# Mutating a minibinder against Bacteroidota TsaE

The binder covers a patch of helices and loops on TsaE, a tRNA threonylcarbamoyladenosine biosynthesis protein from Bacteroidota. This surface combines aromatic side chains, which offer nonpolar packing, with acidic residues and lysines, which offer charged partners.

Target sequence: MQLIDKYYDVSLEDLPILAKNLEELFTKRNIICLQGEIGAGKTTLAKQIVKNMLGSDHAISPTFSILNIYNNDNISIYHIDLYRLNDIKEFFDLGLYEYLSDNYVLIEWPELILNYLKDFDFYLVKINIINETKRLIEIWG

Starting minibinder, 87 residues: GFYDVLESLSEEEQRKVLPVWLPMVKALKRHRGNKELSMEEKIQILKVAVKVLKKADGDEEKFERLAEIAIKGFAEGKSPEEVKALV

In silico complex, binder last:
């Protein structure tokens, strides 16, 4: 994977604009992974991407449900949060691998499955906390 | 379960099997009007993909041919047992 783009000094108020740029990545690859610590802004960014693509506020955090599926008449988005999974066995036994193909997929906390993503076309968005208000965001592909 | 079958394979073998398992599942789903398959059926299809890997015995061209035969069988609506017999 190579560094494709970098966004310096991103505030939380800048996330909707960044989400518009990240949405464009789905025109090239079907999977976007969001990596960052708790409170980095992964879920906020994911919700804004879904809102932009579907035209409404459908998204809720999938941290507890693990998988949320959002639809409009034209597209479906699979929003996966792996934070609560500790075991690759659970990922496969929940049937999540199947969803990685032929759908738009947003994955929060992708670390557990990165080895299995090598066979797919994906982007890795790293959200680094610089301070309380600022992020450094890297896009790898 | 599903992972129990994968766990018996090396990581390299898993990375060969999973990419052919996906189109097998999709082919059968498409034949059935895109209805979800049961987890048990998905596991049986995985076992077909494992048989394809083992029967190819390191021959990449044979692997691709057997995988194509299996995918076509599922596209025709054959059961995992029927497809397993074809490969």
């Amino acid at each position: 994977m190579q560094l494709i783009d970098k966004y310096y000094d991103v505030s939380l108020e800048d996330l909707p604009i960044l989400a518009k740029n990240l949405e464009e990545l789905f025109t090239k690859r079907n999977i976007i992974c969001l990596q960052g610590e708790i409170g980095a802004g992964k879920t906020t960014l994911a919700k804004q991407i879904v809102k932009n693509m579907l035209g409404s506020d459908h998204a809720i955090s999938p941290t507890f449900s693990i998988l949320n599926i959002y639809n409009n008449d034209n597209i479906s988005i699979y929003h996966i949060d792996l934070y609560r999974l500790n075991d690759i066995k659970e990922f496969f036994d929940l049937g999540l691998y199947e969803y990685l193909s032929d759908n738009y997929v947003l994955i929060e906390w992708p670390e557990l499955i990165l080895n299995y993503l090598k066979d797919f076309d994906f982007y890795l968005v790293k959200i680094n906390i610089i301070n309380e208000t600022k992020r450094l965001i890297e896009i790898w592909g | 379960g599903f992972y129990d079958v994968l766990e018996s394979l090396s990581e390299e073998e898993q990375r060969k099997v999973l990419p052919v398992w996906l189109p097998m599942v999709k082919a059968l789903k498409r034949h059935r009007g895109n209805k979800e398959l049961s987890m048990e059926e998905k596991i049986q299809i995985l076992k077909v993909a494992v048989k394809v890997l083992k029967k190819a015995d390191g021959d990449e061209e044979k692997f691709e041919r057997l995988a194509e035969i299996a995918i076509k069988g599922f596209a025709e609506g054959k059961s995992p047992e029927e497809v397993k017999a074809l490969v």

Every structure and every effect on binding described here comes from computational prediction, and none is measured.

At the start, binder helix 1 lies against target Ile88, Lys89, Phe92 and Asp93. Helix 2 crosses target Phe92, Tyr97, Tyr116 and Phe120, and basic binder residues pair with target Glu98, Asp102 and Asp119. Each step mutates the current lead, meaning the best binder so far, and is compared with it.

## Step 1: Glu12Lys, Arg30Ile and Glu81Ser

Binder Glu12 and Arg30 sit in helix 2 and Glu81 in helix 5, all without lasting contact with TsaE. The triple mutant ranks higher and becomes the current lead.

The new side chains do not engage the target either. Binder Leu22 now rests against target Ser101, while binder Lys26 loses its hydrogen bond to that serine. These shifts do not clearly explain the gain, and no single mutation can be credited.

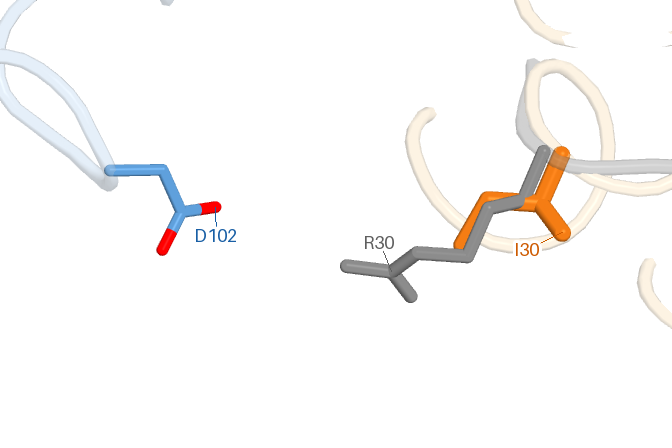
Arg30Ile near target Asp102, with the old side chain in gray, the new one in orange and the target in blue. Each close-up shows one of several predicted models, with close polar atoms joined by dashes; a bond that most other predictions lack is treated as absent in the text.

## Step 2: Leu6Trp

Leu6, in binder helix 1, leans on the ring of target Phe92. Tryptophan here is strongly disfavored by the calculation, so leucine stays.

The mutant cannot be placed reliably on the target. A plausible reason is that the bulky indole does not fit the space leucine fills beside Phe92.

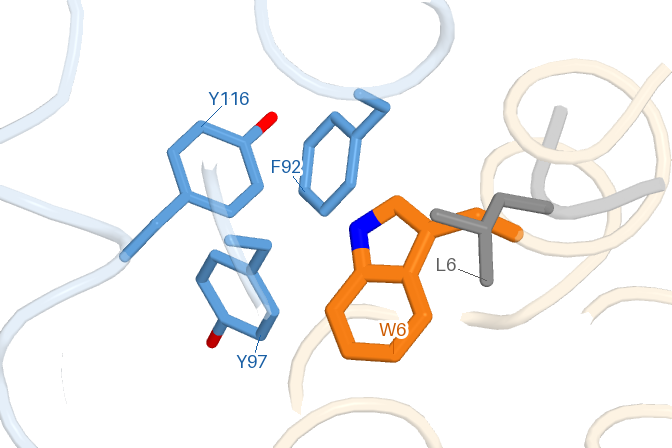
Leu6Trp with target Phe92, Tyr97 and Tyr116.

## Step 3: Pro19Gln

Pro19 lies within binder helix 2 and only grazes target Tyr97 and Asp119. Predicted binding is improved with glutamine, and the mutation is carried forward.

Gln19 lies against target Asp119 and hydrogen-bonds to it, and binder Glu11 picks up contact with target Tyr116. The longer, polar side chain probably suits this acidic part of the site. Replacing proline also restores a backbone NH, which may steady the helix.

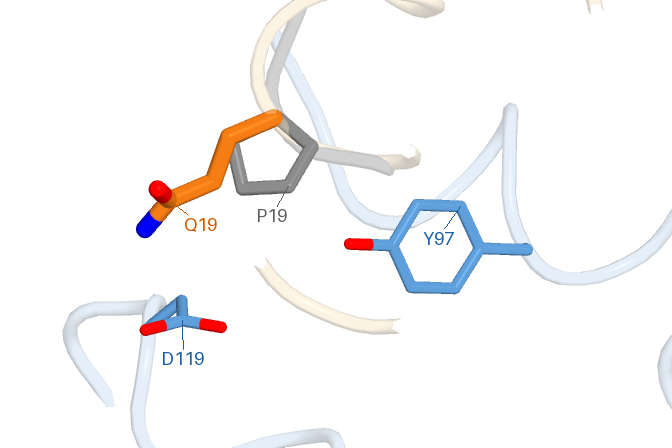
Pro19Gln with target Tyr97 and Asp119.

## Step 4: Leu18Ile

In the current lead, Leu18 of helix 2 nestles against target Phe92 and Tyr97. The isoleucine variant ranks far lower and is dropped.

Ile18 still reaches both rings, but packing is lost between binder Arg15 and target Lys118, and between binder Leu22 and target Ser101. Isoleucine matches leucine in size but branches closer to the backbone, which may alter how the helix sits.

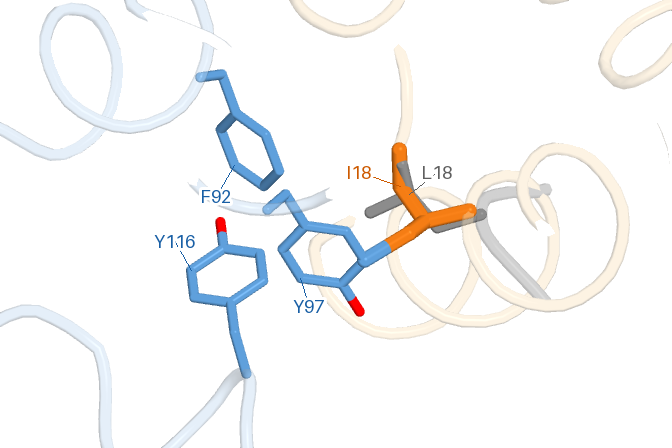
Leu18Ile among target Phe92, Tyr97 and Tyr116.

## Step 5: Phe2Trp, Asp4Arg and Val25Ala

In binder helix 1, Phe2 touches target Phe92 and makes a backbone hydrogen bond to target Asp93, while Asp4 forms a salt bridge with target Lys89. Val25, in helix 2, brushes target Glu98. Together the mutations sharply reduce predicted binding, and none is kept.

No dependable complex emerges. Arginine could repel target Lys89 and tryptophan could crowd Phe92, but the individual effects cannot be separated.

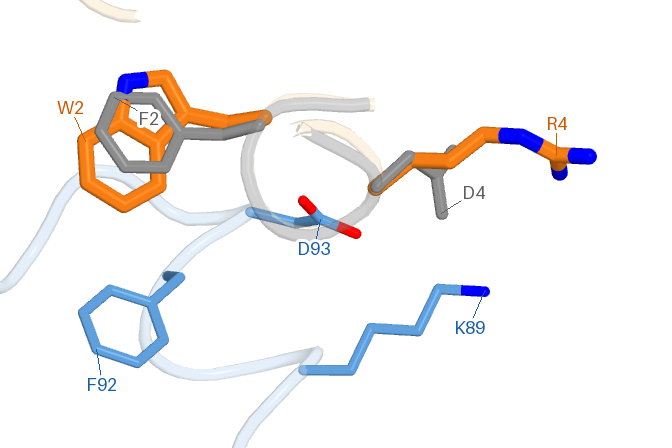
Phe2Trp and Asp4Arg with target Lys89, Phe92 and Asp93.

## Step 6: Tyr3Trp and Glu68Gln

Tyr3, in binder helix 1, lies across target Ile88, Lys89 and Phe92, with a backbone hydrogen bond to Asp93. Glu68, in helix 4, has no regular partner on the target. The calculation favors the pair, and both join the current lead.

Trp3 keeps the same contacts, and Gln68 stays out of the interface. The larger ring may cover this nonpolar patch more fully, although neither mutation is tested alone.

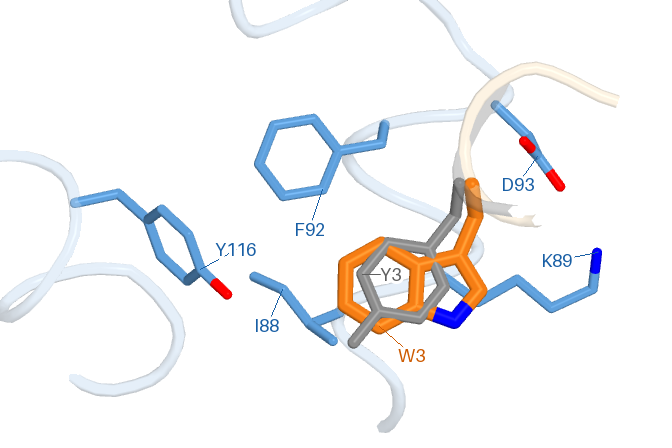
Tyr3Trp with target Ile88, Lys89, Phe92, Asp93 and Tyr116.

## Step 7: Glu13Gln and Lys55Glu

Neither Glu13 in binder helix 2 nor Lys55 in helix 3 holds a contact with TsaE. Predicted binding is essentially unchanged, and the current lead stands.

The replacements also find no partner, so the charge changes probably lie too far from the target to matter much.

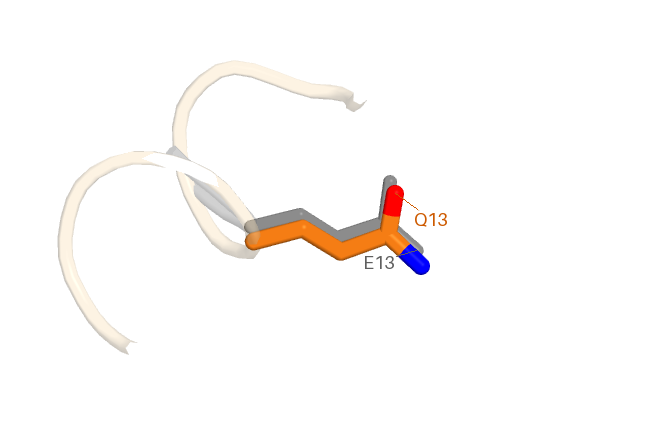
Glu13Gln, with no target residue near enough to draw.

## Step 8: Asp4Thr, Leu18Phe and Lys29Leu

Binder Asp4 now only skims target Lys89. In helix 2, Leu18 sits among target Phe92, Tyr97 and Tyr116, and Lys29 forms a salt bridge with target Glu98. This combination is heavily disfavored and is discarded.

Its placement on TsaE is uncertain. Leucine at position 29 cannot form a salt bridge, and phenylalanine may overfill the space at position 18, but any of the mutations could contribute.

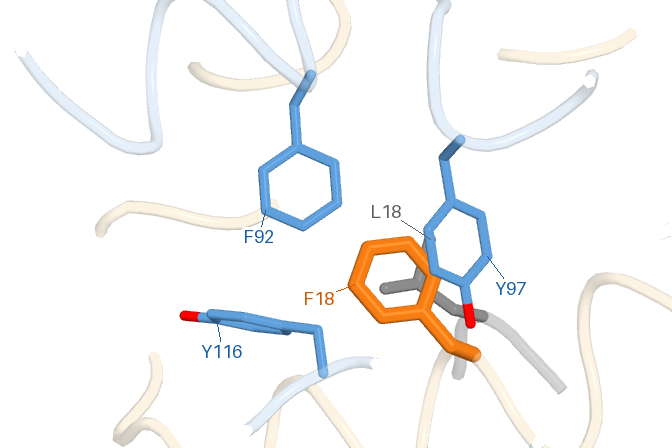
Leu18Phe with target Phe92, Tyr97 and Tyr116.

## Step 9: Lys55Glu

Binder Lys55, outside the interface in helix 3, is now mutated by itself. The variant ranks about level with the current lead and is not adopted.

Glu55 makes no persistent target contact, which is consistent with a position that tolerates either charge.

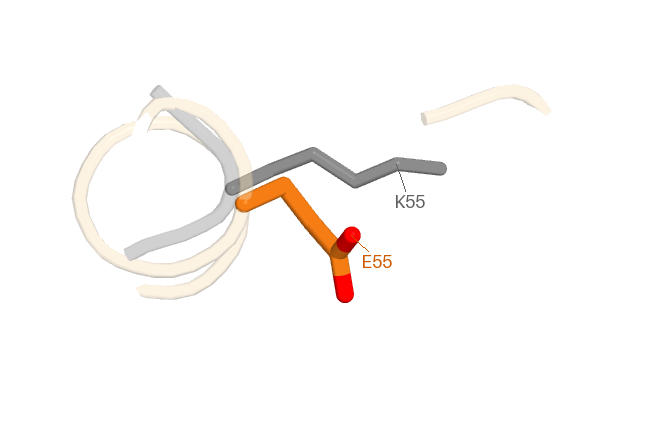
Lys55Glu, with no target residue within drawing range.

## Step 10: Phe2Trp, Leu18Ile and Lys42Glu

Binder Phe2 contacts target Phe92 and Asp93, and binder Leu18 meets target Phe92, Tyr97 and Tyr116. Lys42 reaches from helix 3 to form a salt bridge with target Glu98. Predicted binding is greatly reduced, and the variant is set aside.

The calculation settles on no trustworthy arrangement. Leu18Ile was already costly alone and may be enough to account for this. Glutamate at position 42 could add repulsion from target Glu98, which already has binder Glu36 nearby.

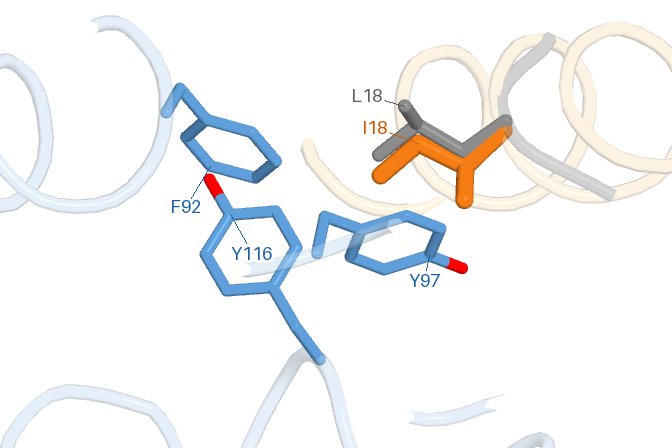
Leu18Ile, overlaid on the earlier design's pose, with target Phe92, Tyr97 and Tyr116.

## Step 11: Phe2Leu

Binder Phe2 sets its ring against target Phe92 and has a backbone hydrogen bond to target Asp93. With leucine the design ranks lower, so phenylalanine is retained.

Leu2 preserves these interactions, but binder Arg15 no longer rests on target Tyr116, nor binder Leu22 on target Ser101. Phenylalanine's flat ring may fit Phe92 better and so help to seat the rest of the binder.

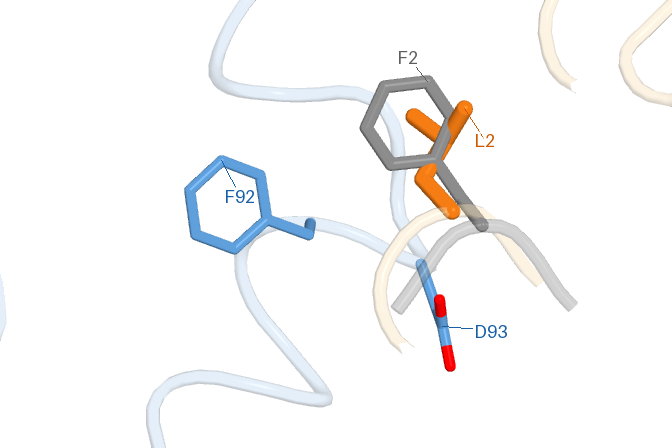
Phe2Leu beside target Phe92 and Asp93.

## Step 12: Glu11Leu and Lys29Thr

Glu11, in binder helix 2, hydrogen-bonds to target Asn115 and lies against both Asn115 and Tyr116. Binder Lys29 pairs with target Glu98. The calculation strongly disfavors the double mutant, leaving the current lead in place.

The new contacts cannot be read with confidence. Each mutation removes a charged group that had a polar partner, and either loss could be responsible.

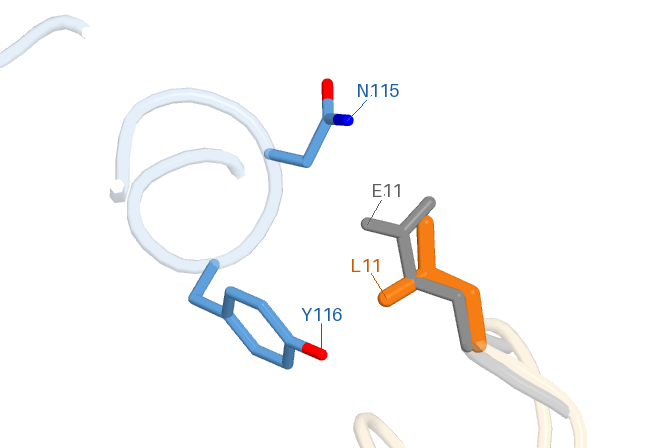
Glu11Leu, superimposed on the earlier design's pose, with target Asn115 and Tyr116.

## Step 13: Pro23Glu, Ser38Pro and Lys55Glu

Binder Pro23 is in helix 2, Ser38 in a loop and Lys55 in helix 3, and none consistently touches TsaE. Predicted binding is improved, and all three mutations pass into the current lead.

The new residues form no stable target contacts that would explain the result. Removing proline from a helix and adding one to a loop could stabilize the binder's shape. Lys55Glu was neutral alone, which points toward the other mutations or the combination.

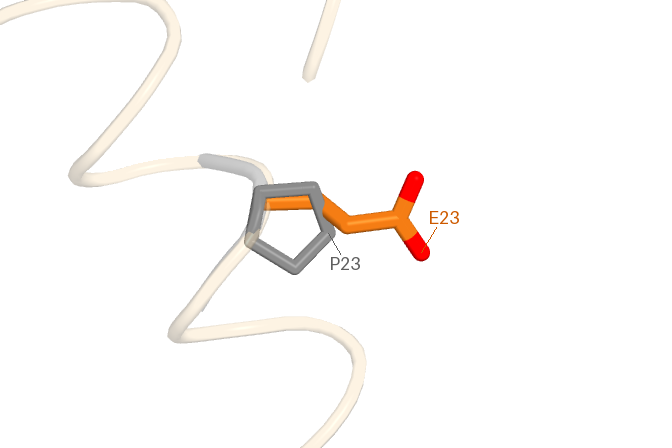
Pro23Glu, with no target residue close enough to show.

## Step 14: Glu11Leu

In the current lead, Glu11 rests against target Asn115 and hydrogen-bonds to it. As a single mutation, leucine ranks far lower and is not kept.

No well-defined binding mode is predicted. Leucine's side chain cannot accept a hydrogen bond from the asparagine amide, a likely part of the penalty. This mutation could also have been sufficient for the drop in step 12.

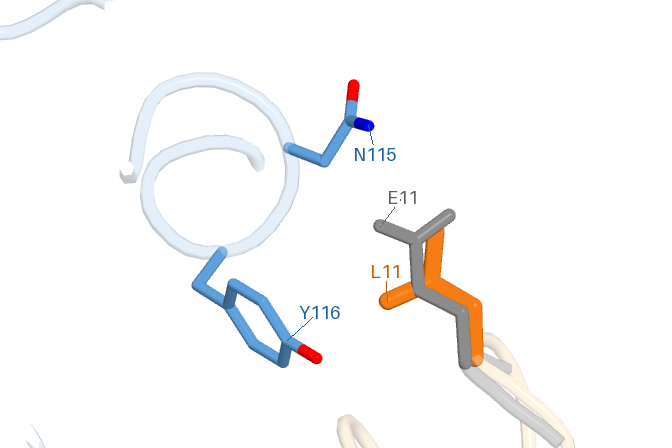
Glu11Leu, placed on the earlier design's pose, beside target Asn115 and Tyr116.

## Step 15: Glu11Asp and Leu18Ala

Both mutations shorten helix 2 side chains: Glu11, which bonds to target Asn115, and Leu18, which contacts target Phe92, Tyr97 and Tyr116. Predicted binding falls steeply, and the current lead keeps both original residues.

The modelled complex is too uncertain to interpret. Aspartate may fall short of Asn115, and alanine may leave a gap among the rings, but this step isolates neither effect.

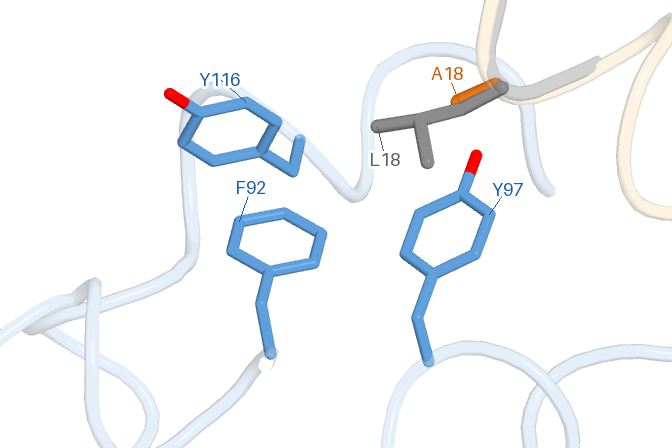
Leu18Ala, overlaid on the earlier design's pose, with target Phe92, Tyr97 and Tyr116.

## Step 16: Lys29Tyr

Binder Lys29 offers its positive charge to target Glu98 in a salt bridge. Tyrosine is strongly disfavored by the calculation, and lysine remains.

The variant has no reliable position on the target. Loss of the charge pair is a likely cause, and it fits the leucine and threonine variants too, although those carried other mutations.

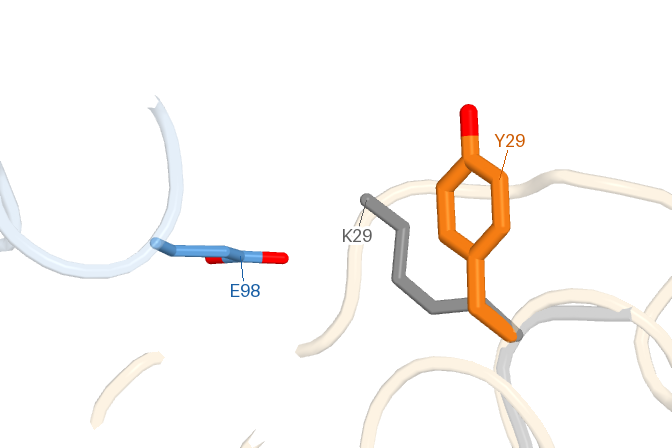
Lys29Tyr, superimposed on the earlier design's pose, near target Glu98.

## Step 17: Leu18Phe

Binder Leu18, bordered by target Phe92, Tyr97 and Tyr116, now becomes phenylalanine with no accompanying mutation. The design ranks far lower and is not carried forward.

Phe18 touches target Phe92 and Tyr97 but not Tyr116, which binder Glu11 now contacts. Binder Trp21 loses its packing with target Tyr97, and binder Arg15 is no longer close to the like charge of target Lys118. The larger ring probably disturbs the fit around it. Taken with the isoleucine result, this suggests that position 18 depends on leucine's shape as well as its nonpolar character.

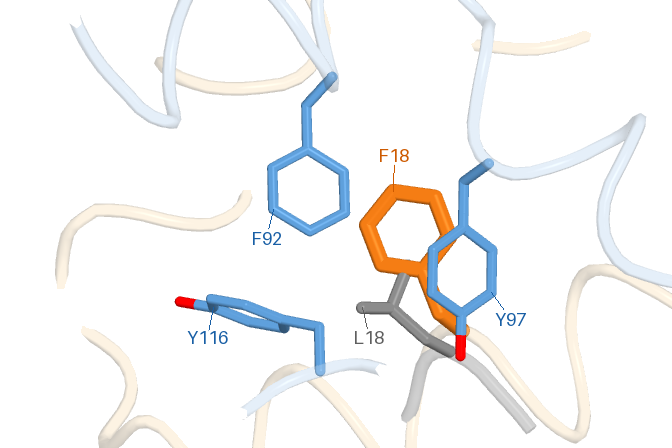
Leu18Phe among target Phe92, Tyr97 and Tyr116.

## The final design

The best design overall is the lead from step 13, which ranks far higher than the start. It carries Tyr3Trp, Glu12Lys, Pro19Gln, Pro23Glu, Arg30Ile, Ser38Pro, Lys55Glu, Glu68Gln and Glu81Ser.

Final sequence: GFWDVLESLSEKEQRKVLQVWLEMVKALKIHRGNKELPMEEKIQILKVAVKVLKEADGDEEKFERLAQIAIKGFAEGKSPSEVKALV

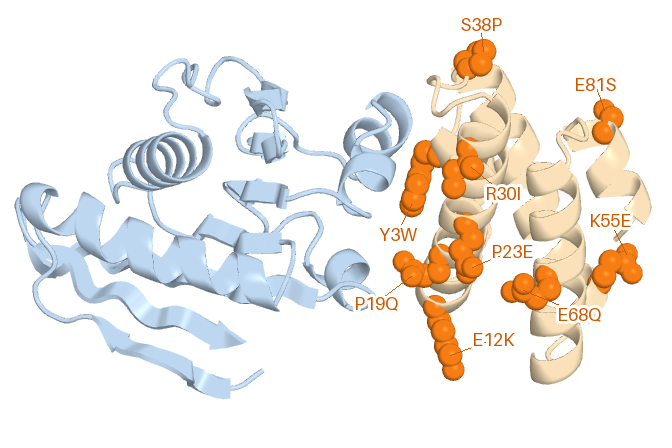
The whole final complex, with the target in pale blue, the binder in pale orange and side chains that differ from the start as orange spheres.

## What TsaE wants from a binder

The predictions favor closely fitted nonpolar side chains against target Phe92, Tyr97 and Tyr116. On the binder, that means phenylalanine at position 2 and leucine at positions 6 and 18, with Trp21 and Leu22 extending the packing, though neither is varied. Position 3 accommodates a large aromatic, and tryptophan there is favored together with Glu68Gln.

Around this core, the predictions favor polar partners. Binder Glu11 hydrogen-bonds to target Asn115, and binder Lys29 pairs with target Glu98. Glutamine is preferred to proline at position 19, where in the final model it hydrogen-bonds to target Tyr97 and lies against Asp119. Binder Arg15, Lys26 and Lys42 meet target Asp119, Asp102 and Glu98 respectively, although their separate contributions are untested.

The calculations advise against extra bulk at binder position 6, a differently shaped side chain at 18, leucine in place of the ring at 2, and trading the charged groups at 11 and 29 for nonpolar or aromatic ones.